A minibinder against a RatA family toxin

The surface covered by this binder was largely hydrophobic, formed from helices, strands and loops, with charged side chains among them. It belonged to a RatA family toxin of a type II toxin-antitoxin system from Rhodospirillales.

Target sequence: MTTHRETRFVLVPTEHLFDLVNDVERYPSYLSLWRSAHVYEREESGYYTDQEIGLGPIRESFRTHTIFERPSSIDVTSIDPLFKRFHIRWDFTTVRSGTRVVIALTWAVHSRLLQHAIDAALPMTTKRMVVAFEEEARRLRPRSVGSQASPAEKS

Starting binder, 66 residues: DDDDDERSFRRFIRVLERILEEARRRGNKRLAAALEEIIDYLRRRSVGELDAFDLIVLVIIIAKRA

The predicted pose of the binder on its target:
């Protein structure tokens, strides 16, 4: 079983970043291989999802369960039988004007050879998951209000 | 850093190619067809063009057919 942990500092308010990660129904709007996401059995500190993903004509679905404490932590698991274990832990800590994000990804499957592929990609995958939400946060920023940033920042 | 990402990406593809060879040898046509689509998708893109979640999606597709 393989777990990888990454830490990144992002210049996004903690509550904003937390809410982006926790808004699974918006994932299809900016994650290219996500087709749909439906949140159900929503309670004060948790919910379930049905998510559809795809590539070209290929469609697949999977289910997750989320437990969270706003704005500091999110735990995502899946009991889908394709996984031996799937767990994402997010920790958010406010640091000055930004957020320290710690993500821990545990990702185990039954196929040994596929597990080797997962292990090869796990550090890159974990690192880039934080970047994806950081980029979306910047895209959604009110135009011009943050314009003291360089011209290379999202318009 | 970018060299590490490029190495990880190439290794990921190489392992998928091994899984494809095994799927063909075992007659798992559904898995082999999906892997052909996935490997073509990855080969058409640089590391920088991948969404961070693309690899999770692709692994789920493979695992459901393995």
């Amino acid at each position: 079983m393989t777990t990888h942990r990454e830490t990144r500092f992002v210049l996004v308010p903690t509550e904003h970043l937390f809410d982006l990660v926790n808004d699974v129904e918006r994932y299809p709007s900016y994650l290219s291989l996500w087709r749909s996401a439906h949140v159900y059995e929503r309670e004060e500190s948790g919910y379930y999802t049905d998510q559809e993903i795809g590539l070209g004509p290929i469609r697949e679905s999977f289910r997750t369960h989320t437990i969270f404490e706003r704005p500091s932590s999110i735990d995502v698991t899946s009991i889908d039988p394709l996984f031996k274990r799937f767990h994402i832990r997010w920790d958010f800590t406010t640091v000055r004007s930004g957020t320290r994000v710690v993500i821990a990804l545990t990702w185990a499957v039954h196929s040994r050879l596929l597990q080797h592929a997962i292990d090869a990609a796990l550090p890159m995958t974990t690192k880039r998951m934080v970047v994806a939400f950081e980029e979306e946060a910047r895209r959604l920023r009110p135009r011009s209000v943050g314009s003291q940033a360089s011209p290379a920042e999202k318009s | 850093d970018d060299d590490d990402d490029e190495r990880s990406f190439r290794r990921f593809i190489r392992v998928l190619e091994r899984i494809l060879e095994e799927a063909r040898r075992r007659g798992n046509k559904r898995l082999a067809a999906a892997l052909e689509e996935i490997i073509d998708y990855l080969r058409r893109r640089s590391v920088g063009e991948l969404d961070a979640f693309d690899l999770i999606v692709l692994v789920i597709i493979i695992a459901k057919r393995a």

The binder's first helix lay against a helical stretch of the target, its second made a small contact, and its third supplied most of the interface. All structures and binding effects described here were computed, not measured. Each mutant was made from the best design so far, called the template, and every mutation was in the binder.

1. Val57→Phe/Ile62→Phe/Lys64→Tyr altered helix 3. Val57 had touched target Leu33, Trp34 and Ile53, and Ile62 target Leu114, while Lys64 had bonded to target Asp80 and the Ser61 backbone. Relative to the template, the mutations weakened the predicted association. Phe57 traded target Leu33 for target Phe62, and Tyr64 made neither polar bond. Crowding or the loss of those bonds may have been responsible.

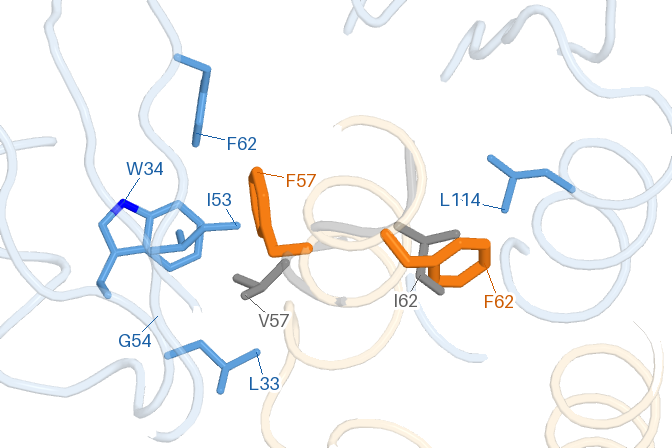
Val57→Phe and Ile62→Phe near target Trp34, Ile53 and Leu114, with old side chains gray, new ones orange and target residues blue. In every panel, a dashed line is a polar contact in that particular model; some don't hold up in repeat predictions, and the text doesn't count them.

2. Ser8→Phe replaced a helix 1 residue that had only grazed target Ala120. According to the prediction, the binder was hardly better or worse at holding the target. The ring lay against target Ala120 and Pro123, but this extra contact apparently offered little, and serine stayed.

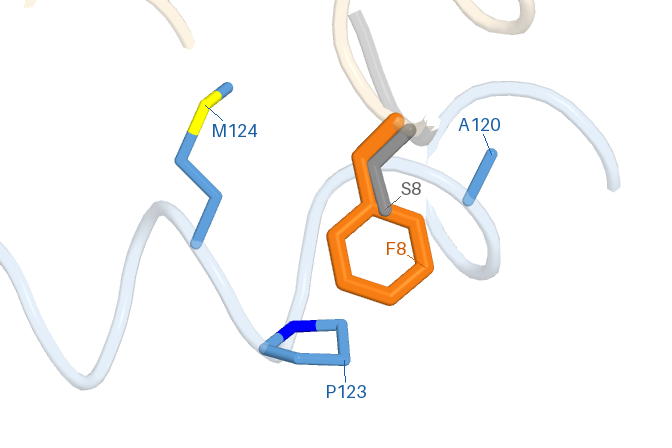
Ser8→Phe beside target Ala120, Pro123 and Met124.

3. Leu55→Asn/Val57→Ile/Ile60→Leu changed helix 3, where Leu55 had skimmed target Trp107 and Ala121, Val57 had met target Trp34, and Ile60 target Ile53, Phe62 and Phe83. Under these mutations, the interface was expected to weaken. Ile57 and Leu60 kept the same partners, and Asn55 met target Ala121. The contacts gave no clear explanation, though an amide may be costly in such nonpolar surroundings.

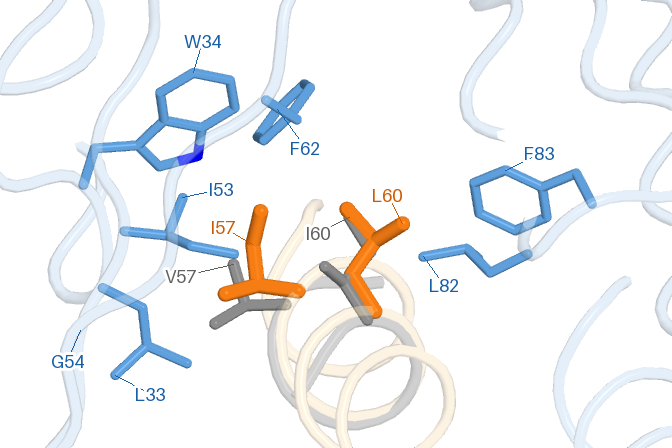
Ile60→Leu and Val57→Ile among target Trp34, Ile53, Phe62 and Phe83.

4. Phe12→Ala/Ala52→Glu/Val57→Tyr spanned helices 1 and 3. Phe12 had covered target Ala117 and Ala121, Ala52 had touched target Arg128, and Val57 had adjoined target Trp34. The mutant was predicted to bind far more loosely than the template. Ala12 scarcely reached the target, Glu52 set a charge against target Met129, and Tyr57 extended to target Phe62. Lost packing, buried charge and excess bulk were all plausible causes.

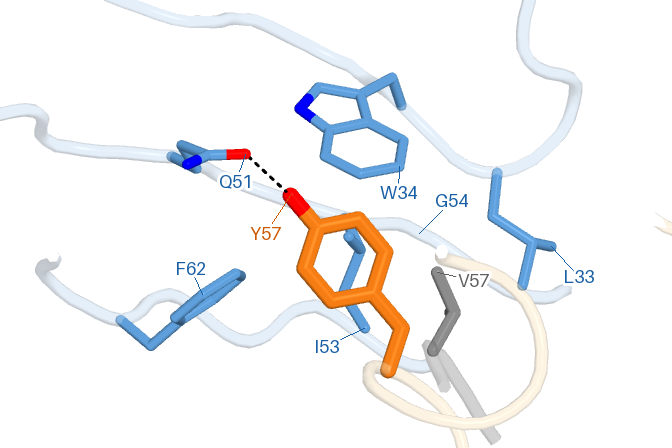
Val57→Tyr among target Leu33, Trp34, Ile53 and Phe62.

5. Ala63→Gln lengthened a helix 3 side chain that had touched target Leu82. With it in place, computed binding was far stronger, and the mutant became the template. Gln63 hydrogen-bonded to the backbone of target Leu82 and also reached target Phe83, Val109 and Leu114. Elsewhere, binder Ala52 gained a backbone hydrogen bond with target Thr125. Glutamine probably filled vacant space while satisfying its amide, and the distant adjustment may have helped.

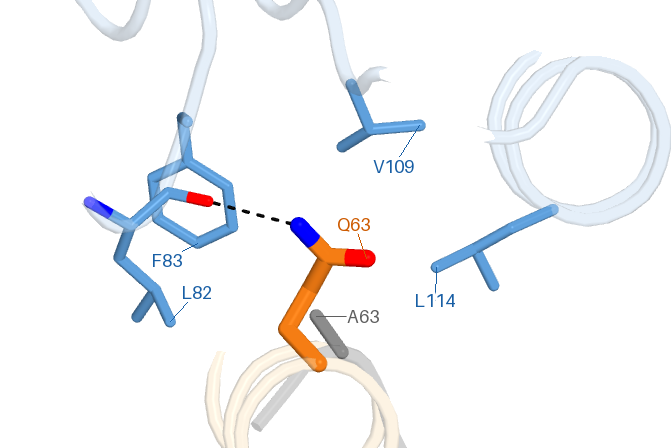
Ala63→Gln with target Leu82, Phe83, Val109 and Leu114.

6. Phe53→Asn replaced a helix 3 ring lodged among target Tyr27, Leu31, Trp34, Met129 and Phe133. Relative to the template, the predicted association was essentially unaltered. Asn53 still touched target Trp34 and Met129 and hydrogen-bonded to the latter's backbone. The ring seemed to contribute less than its contacts implied, although it remained in the template.

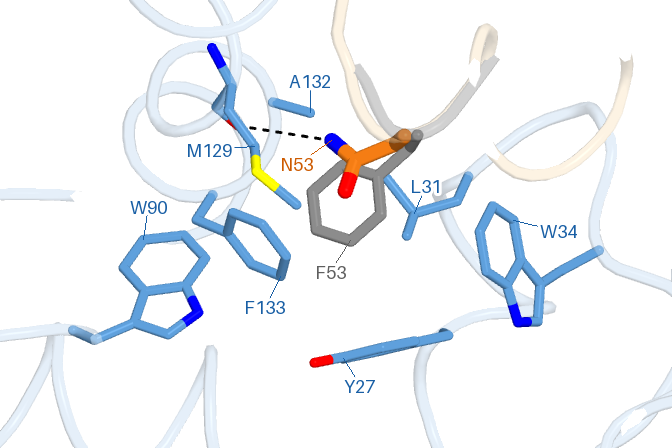
Phe53→Asn among target Tyr27, Trp34, Met129 and Phe133.

7. Asp5→Gln/Leu55→Phe/Ile56→Val involved helices 1 and 3. Asp5 had paired with target Lys127, while Leu55 and Ile56 had both rested on target Trp107. According to the prediction, the binder became much worse at holding the target. The salt bridge disappeared, Phe55 left target Trp107, and the backbone bond to target Thr125 was lost, though Val56 kept its partners. The larger ring may have displaced the start of helix 3.

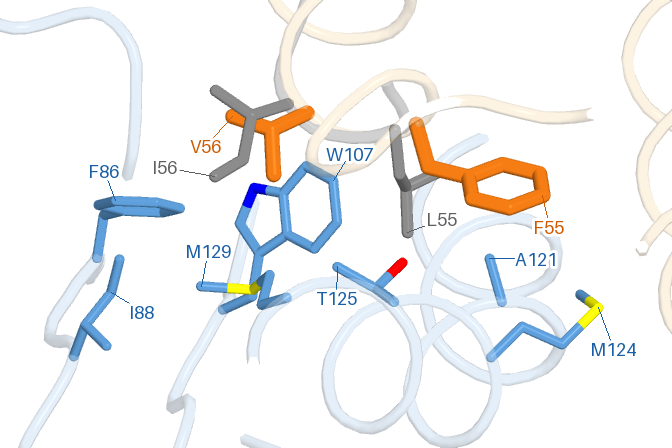
Leu55→Phe and Ile56→Val near target Phe86, Trp107, Ala121 and Met124.

8. Arg18→Leu exchanged a helix 1 residue lying on target Leu113. Under this mutation, the modelled interface became neither clearly stronger nor weaker, and arginine was retained. Leu18 touched the same residue, suggesting that arginine's aliphatic stem had already provided the useful packing.

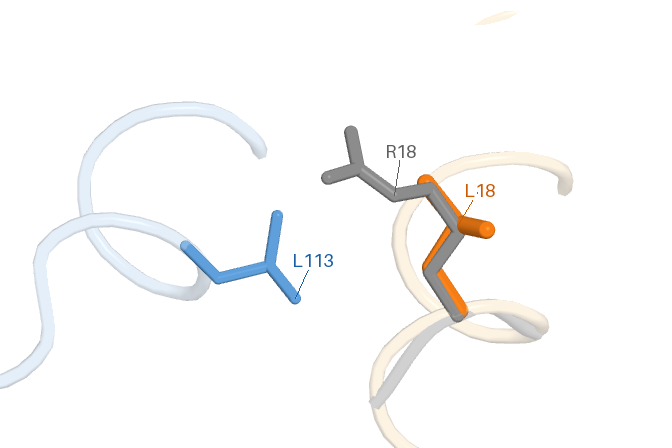
Arg18→Leu beside target Leu113.

9. Ile19→Leu moved the branch point of a helix 1 side chain in contact with target Leu113 and Leu114. Predicted binding was on par with the template, which stood. Both contacts persisted, so this patch appeared to accept either shape.

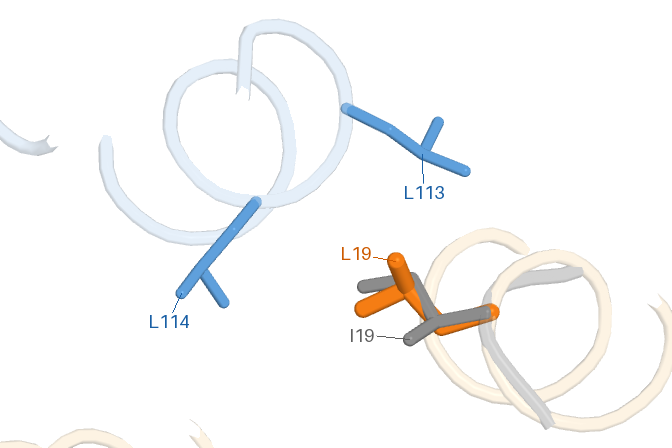
Ile19→Leu against target Leu113 and Leu114.

10. Ala34→Leu/Leu50→Ala/Arg65→Phe affected helix 2, the following loop and helix 3. Ala34 had brushed target Ile58, Leu50 had rested on target Thr125, and Arg65 had formed a salt bridge with target Glu60. With these in place, computed binding was far weaker. Leu34 reached target Ile58, but Ala50 had no lasting contact and Phe65 very little. Losing the loop packing, the salt bridge or both probably outweighed any gain.

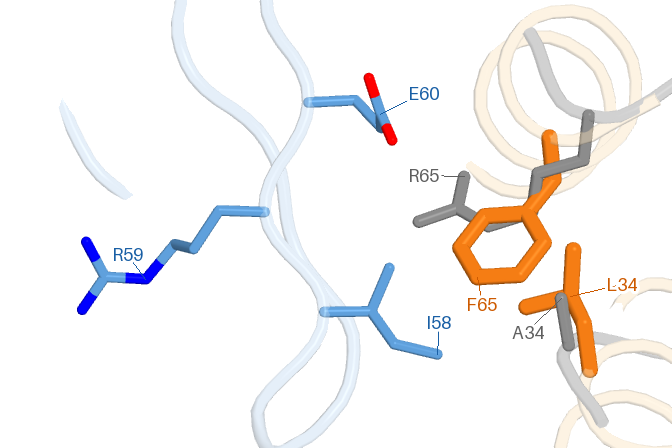
Arg65→Phe and Ala34→Leu near target Ile58, Arg59 and Glu60.

11. Ala34→Val enlarged the helix 2 residue at the fringe of target Ile58. Relative to the template, it left the predicted association about the same and was not kept. Val34 settled against that isoleucine, but binder Ile38 parted from target Leu55, so one contact may simply have replaced another.

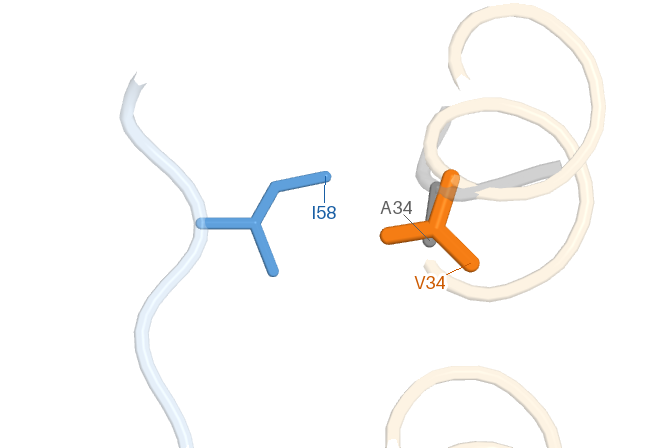
Ala34→Val beside target Ile58.

12. Glu37→Thr/Leu55→Val/Val57→Ala shortened side chains in helices 2 and 3. Glu37 had touched target Pro57 and Ile58; binder Leu55, target Trp107, Ala121 and Leu122; and binder Val57, target Leu33, Trp34 and Ile53. The mutant was predicted to bind more tightly and became the template. Thr37 met target Leu55 and Ile58, Val55 exchanged target Leu122 for Thr125, and Ala57 released target Trp34. Smaller residues may have seated the helices better, even though binder Gln63 lost its hydrogen bond and some packing. No single mutation could be credited.

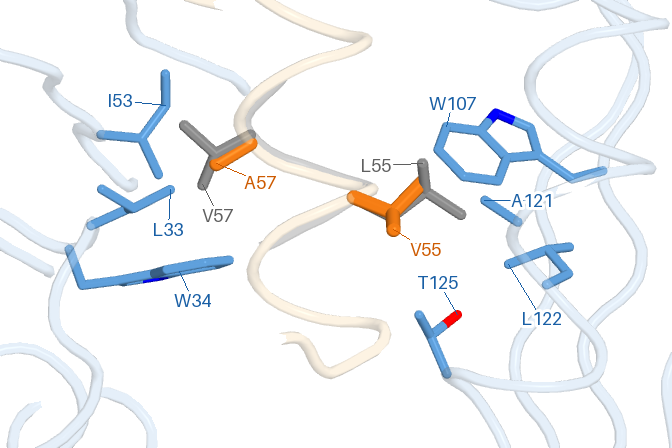
Leu55→Val and Val57→Ala with target Leu33, Ile53, Trp107 and Thr125.

13. Thr37→Phe/Ile60→Leu/Arg65→Val also involved helices 2 and 3. Thr37 had lain on target Leu55 and Ile58, Ile60 on target Phe62, Leu82 and Phe83, and Arg65 had paired with target Glu60. Under these mutations, the interface was expected to be weaker. Phe37 shifted to target Pro57 and Ile58, Leu60 traded target Leu82 for Ile53, and Val65 could form no salt bridge. As in mutant 10, the missing charge pair was a possible cause.

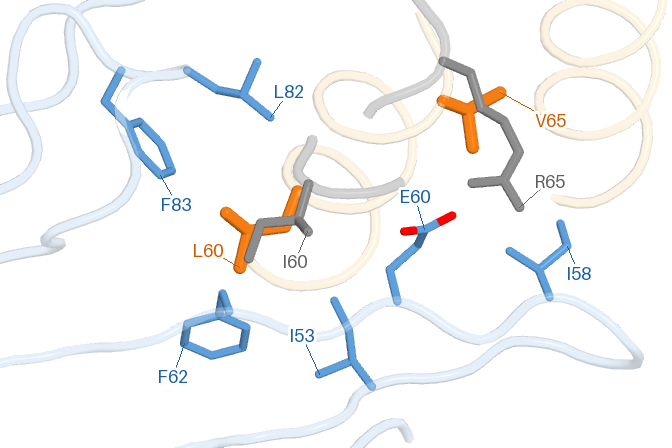
Ile60→Leu and Arg65→Val near target Ile53, Glu60, Phe62 and Phe83.

14. Leu50→Met/Ala52→Met/Phe53→Asn remodelled the entry to helix 3. Leu50 and Ala52 had touched target Thr125, the alanine also bonding backbone to backbone, and Phe53 had adjoined target Trp34 and Phe133. Predicted binding was looser than the template's. Met52 reached as far as target Leu105 and Trp107 but lost the backbone bond, and Met50 left target Thr125. Since Asn53 alone had been tolerated earlier, the methionines were the likelier cause.

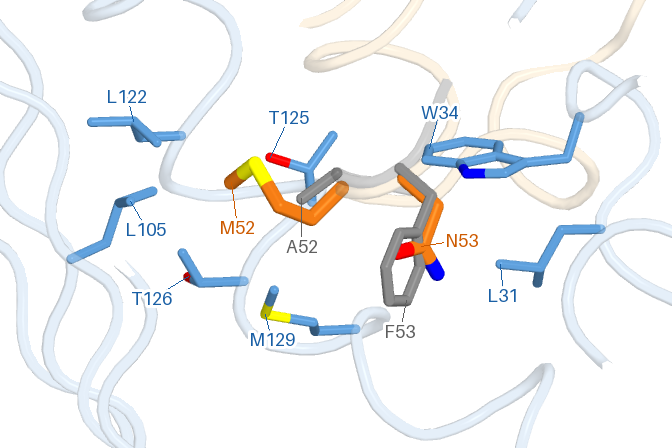
Ala52→Met and Phe53→Asn among target Trp34, Leu105, Thr125 and Met129.

15. Phe53→Asn was made alone in the current template, where the ring still met target Tyr27, Leu31, Trp34, Met129 and Phe133. With it in place, computed binding was about the same, and phenylalanine stayed. Asn53 retained target Leu31, Trp34 and Met129. This tolerance further implicated the methionines of mutant 14.

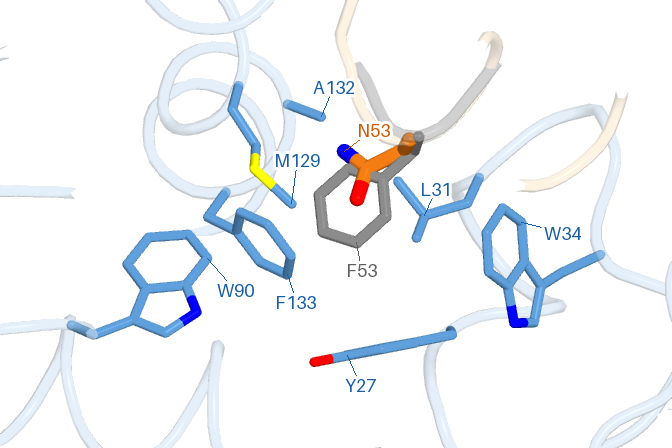
Phe53→Asn with target Tyr27, Leu31, Trp34 and Met129.

16. Val47→Thr/Asp54→Glu/Leu58→Phe changed the loop and helix 3. Val47 had touched target Met124 and bonded through its backbone to target Arg128, while Asp54 and Leu58 had lain against target Leu33. Relative to the template, the predicted association weakened. Glu54 and Phe58 kept their partner, the ring adding target Leu55, but Thr47 disengaged and binder Leu50 left target Thr125. A loosened loop may have accounted for the decline.

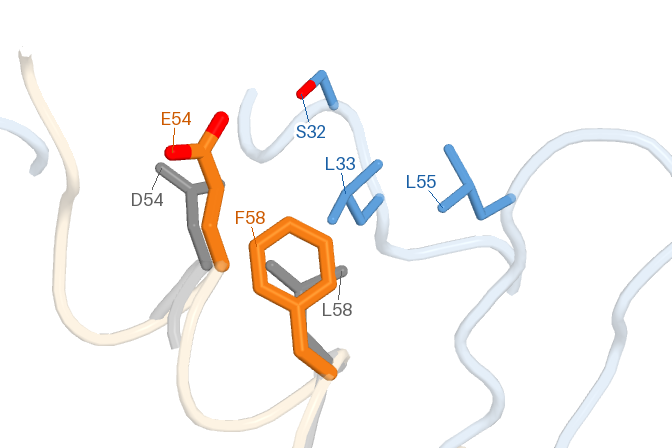
Leu58→Phe and Asp54→Glu near target Ser32, Leu33 and Leu55.

17. Ile60→Val trimmed the helix 3 residue facing target Phe62, Leu82 and Phe83. According to the prediction, the binder held the target about as well as before, and the template was unchanged. Val60 exchanged target Phe83 for Ile53, and binder Gln63 recovered its hydrogen bond. The site apparently accommodated either β-branched residue.

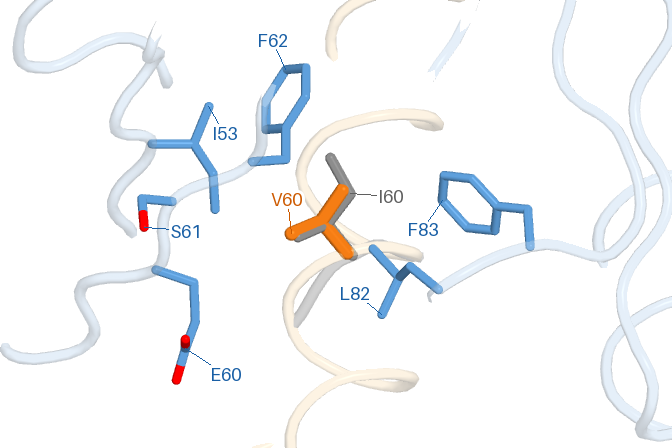
Ile60→Val among target Ile53, Phe62, Leu82 and Phe83.

18. Val15→Leu extended a helix 1 residue that had touched target Leu113, His116 and Ala117. Under this mutation, the modelled interface became stronger, and leucine was kept. Leu15 touched just target His116 and Ala117, while binder Gln63 regained its bond to the target Leu82 backbone. That bond had returned in mutant 17 without net benefit, so the contacts did not settle the cause; leucine's greater helix propensity may have contributed.

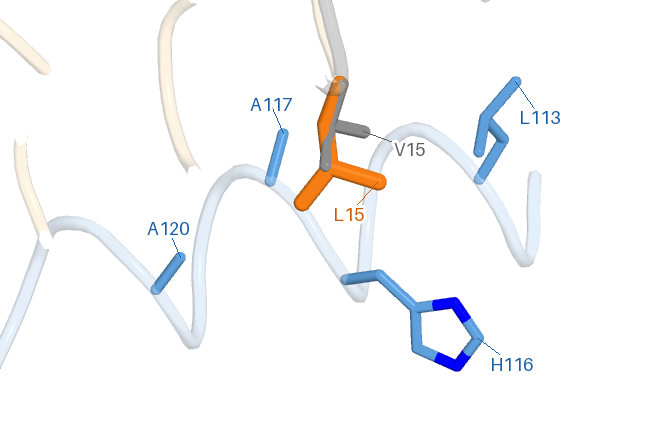
Val15→Leu beside target Leu113, His116, Ala117 and Ala120.

Mutant 18 was the best design overall, carrying Val15→Leu/Glu37→Thr/Leu55→Val/Val57→Ala/Ala63→Gln. It was predicted to bind far better than the starting design, and its interface was modelled with confidence.

Final binder: DDDDDERSFRRFIRLLERILEEARRRGNKRLAAALETIIDYLRRRSVGELDAFDVIALVIIIQKRA

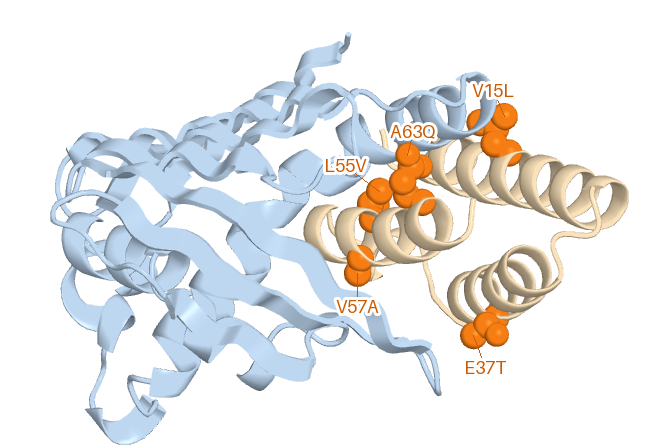
The final complex, with the target pale blue, the binder pale orange and side chains that differ from the start as orange spheres.

Against this target, the predictions favored a third helix with compact aliphatic side chains. Binder Val55, Ile56 and Val59 gathered around target Trp107, Ala57 faced target Leu33 and Ile53, and isoleucine or valine at 60 met target Phe62. Glutamine at binder position 63, beside target Leu82, gave the largest predicted gain from a single mutation. On helix 1, leucine was preferred to valine at 15, sharing target Ala117 with binder Phe12.

The favored designs also kept binder Val47 and Leu50 on target Met124 and Thr125, Ala52 bonded to the target backbone, and Lys64 and Arg65 beside target Glu60. Disfavored mutants carried larger residues at binder positions 52 or 57, phenylalanine or asparagine at 55, leucine at 60, or uncharged residues at 64 or 65, though all were tested only in combination. Added hydrophobicity at 8, 18 or 34 brought no predicted benefit, and the ring at 53 was replaceable. On the whole, the predictions favored close fit and preserved polar anchors over added bulk.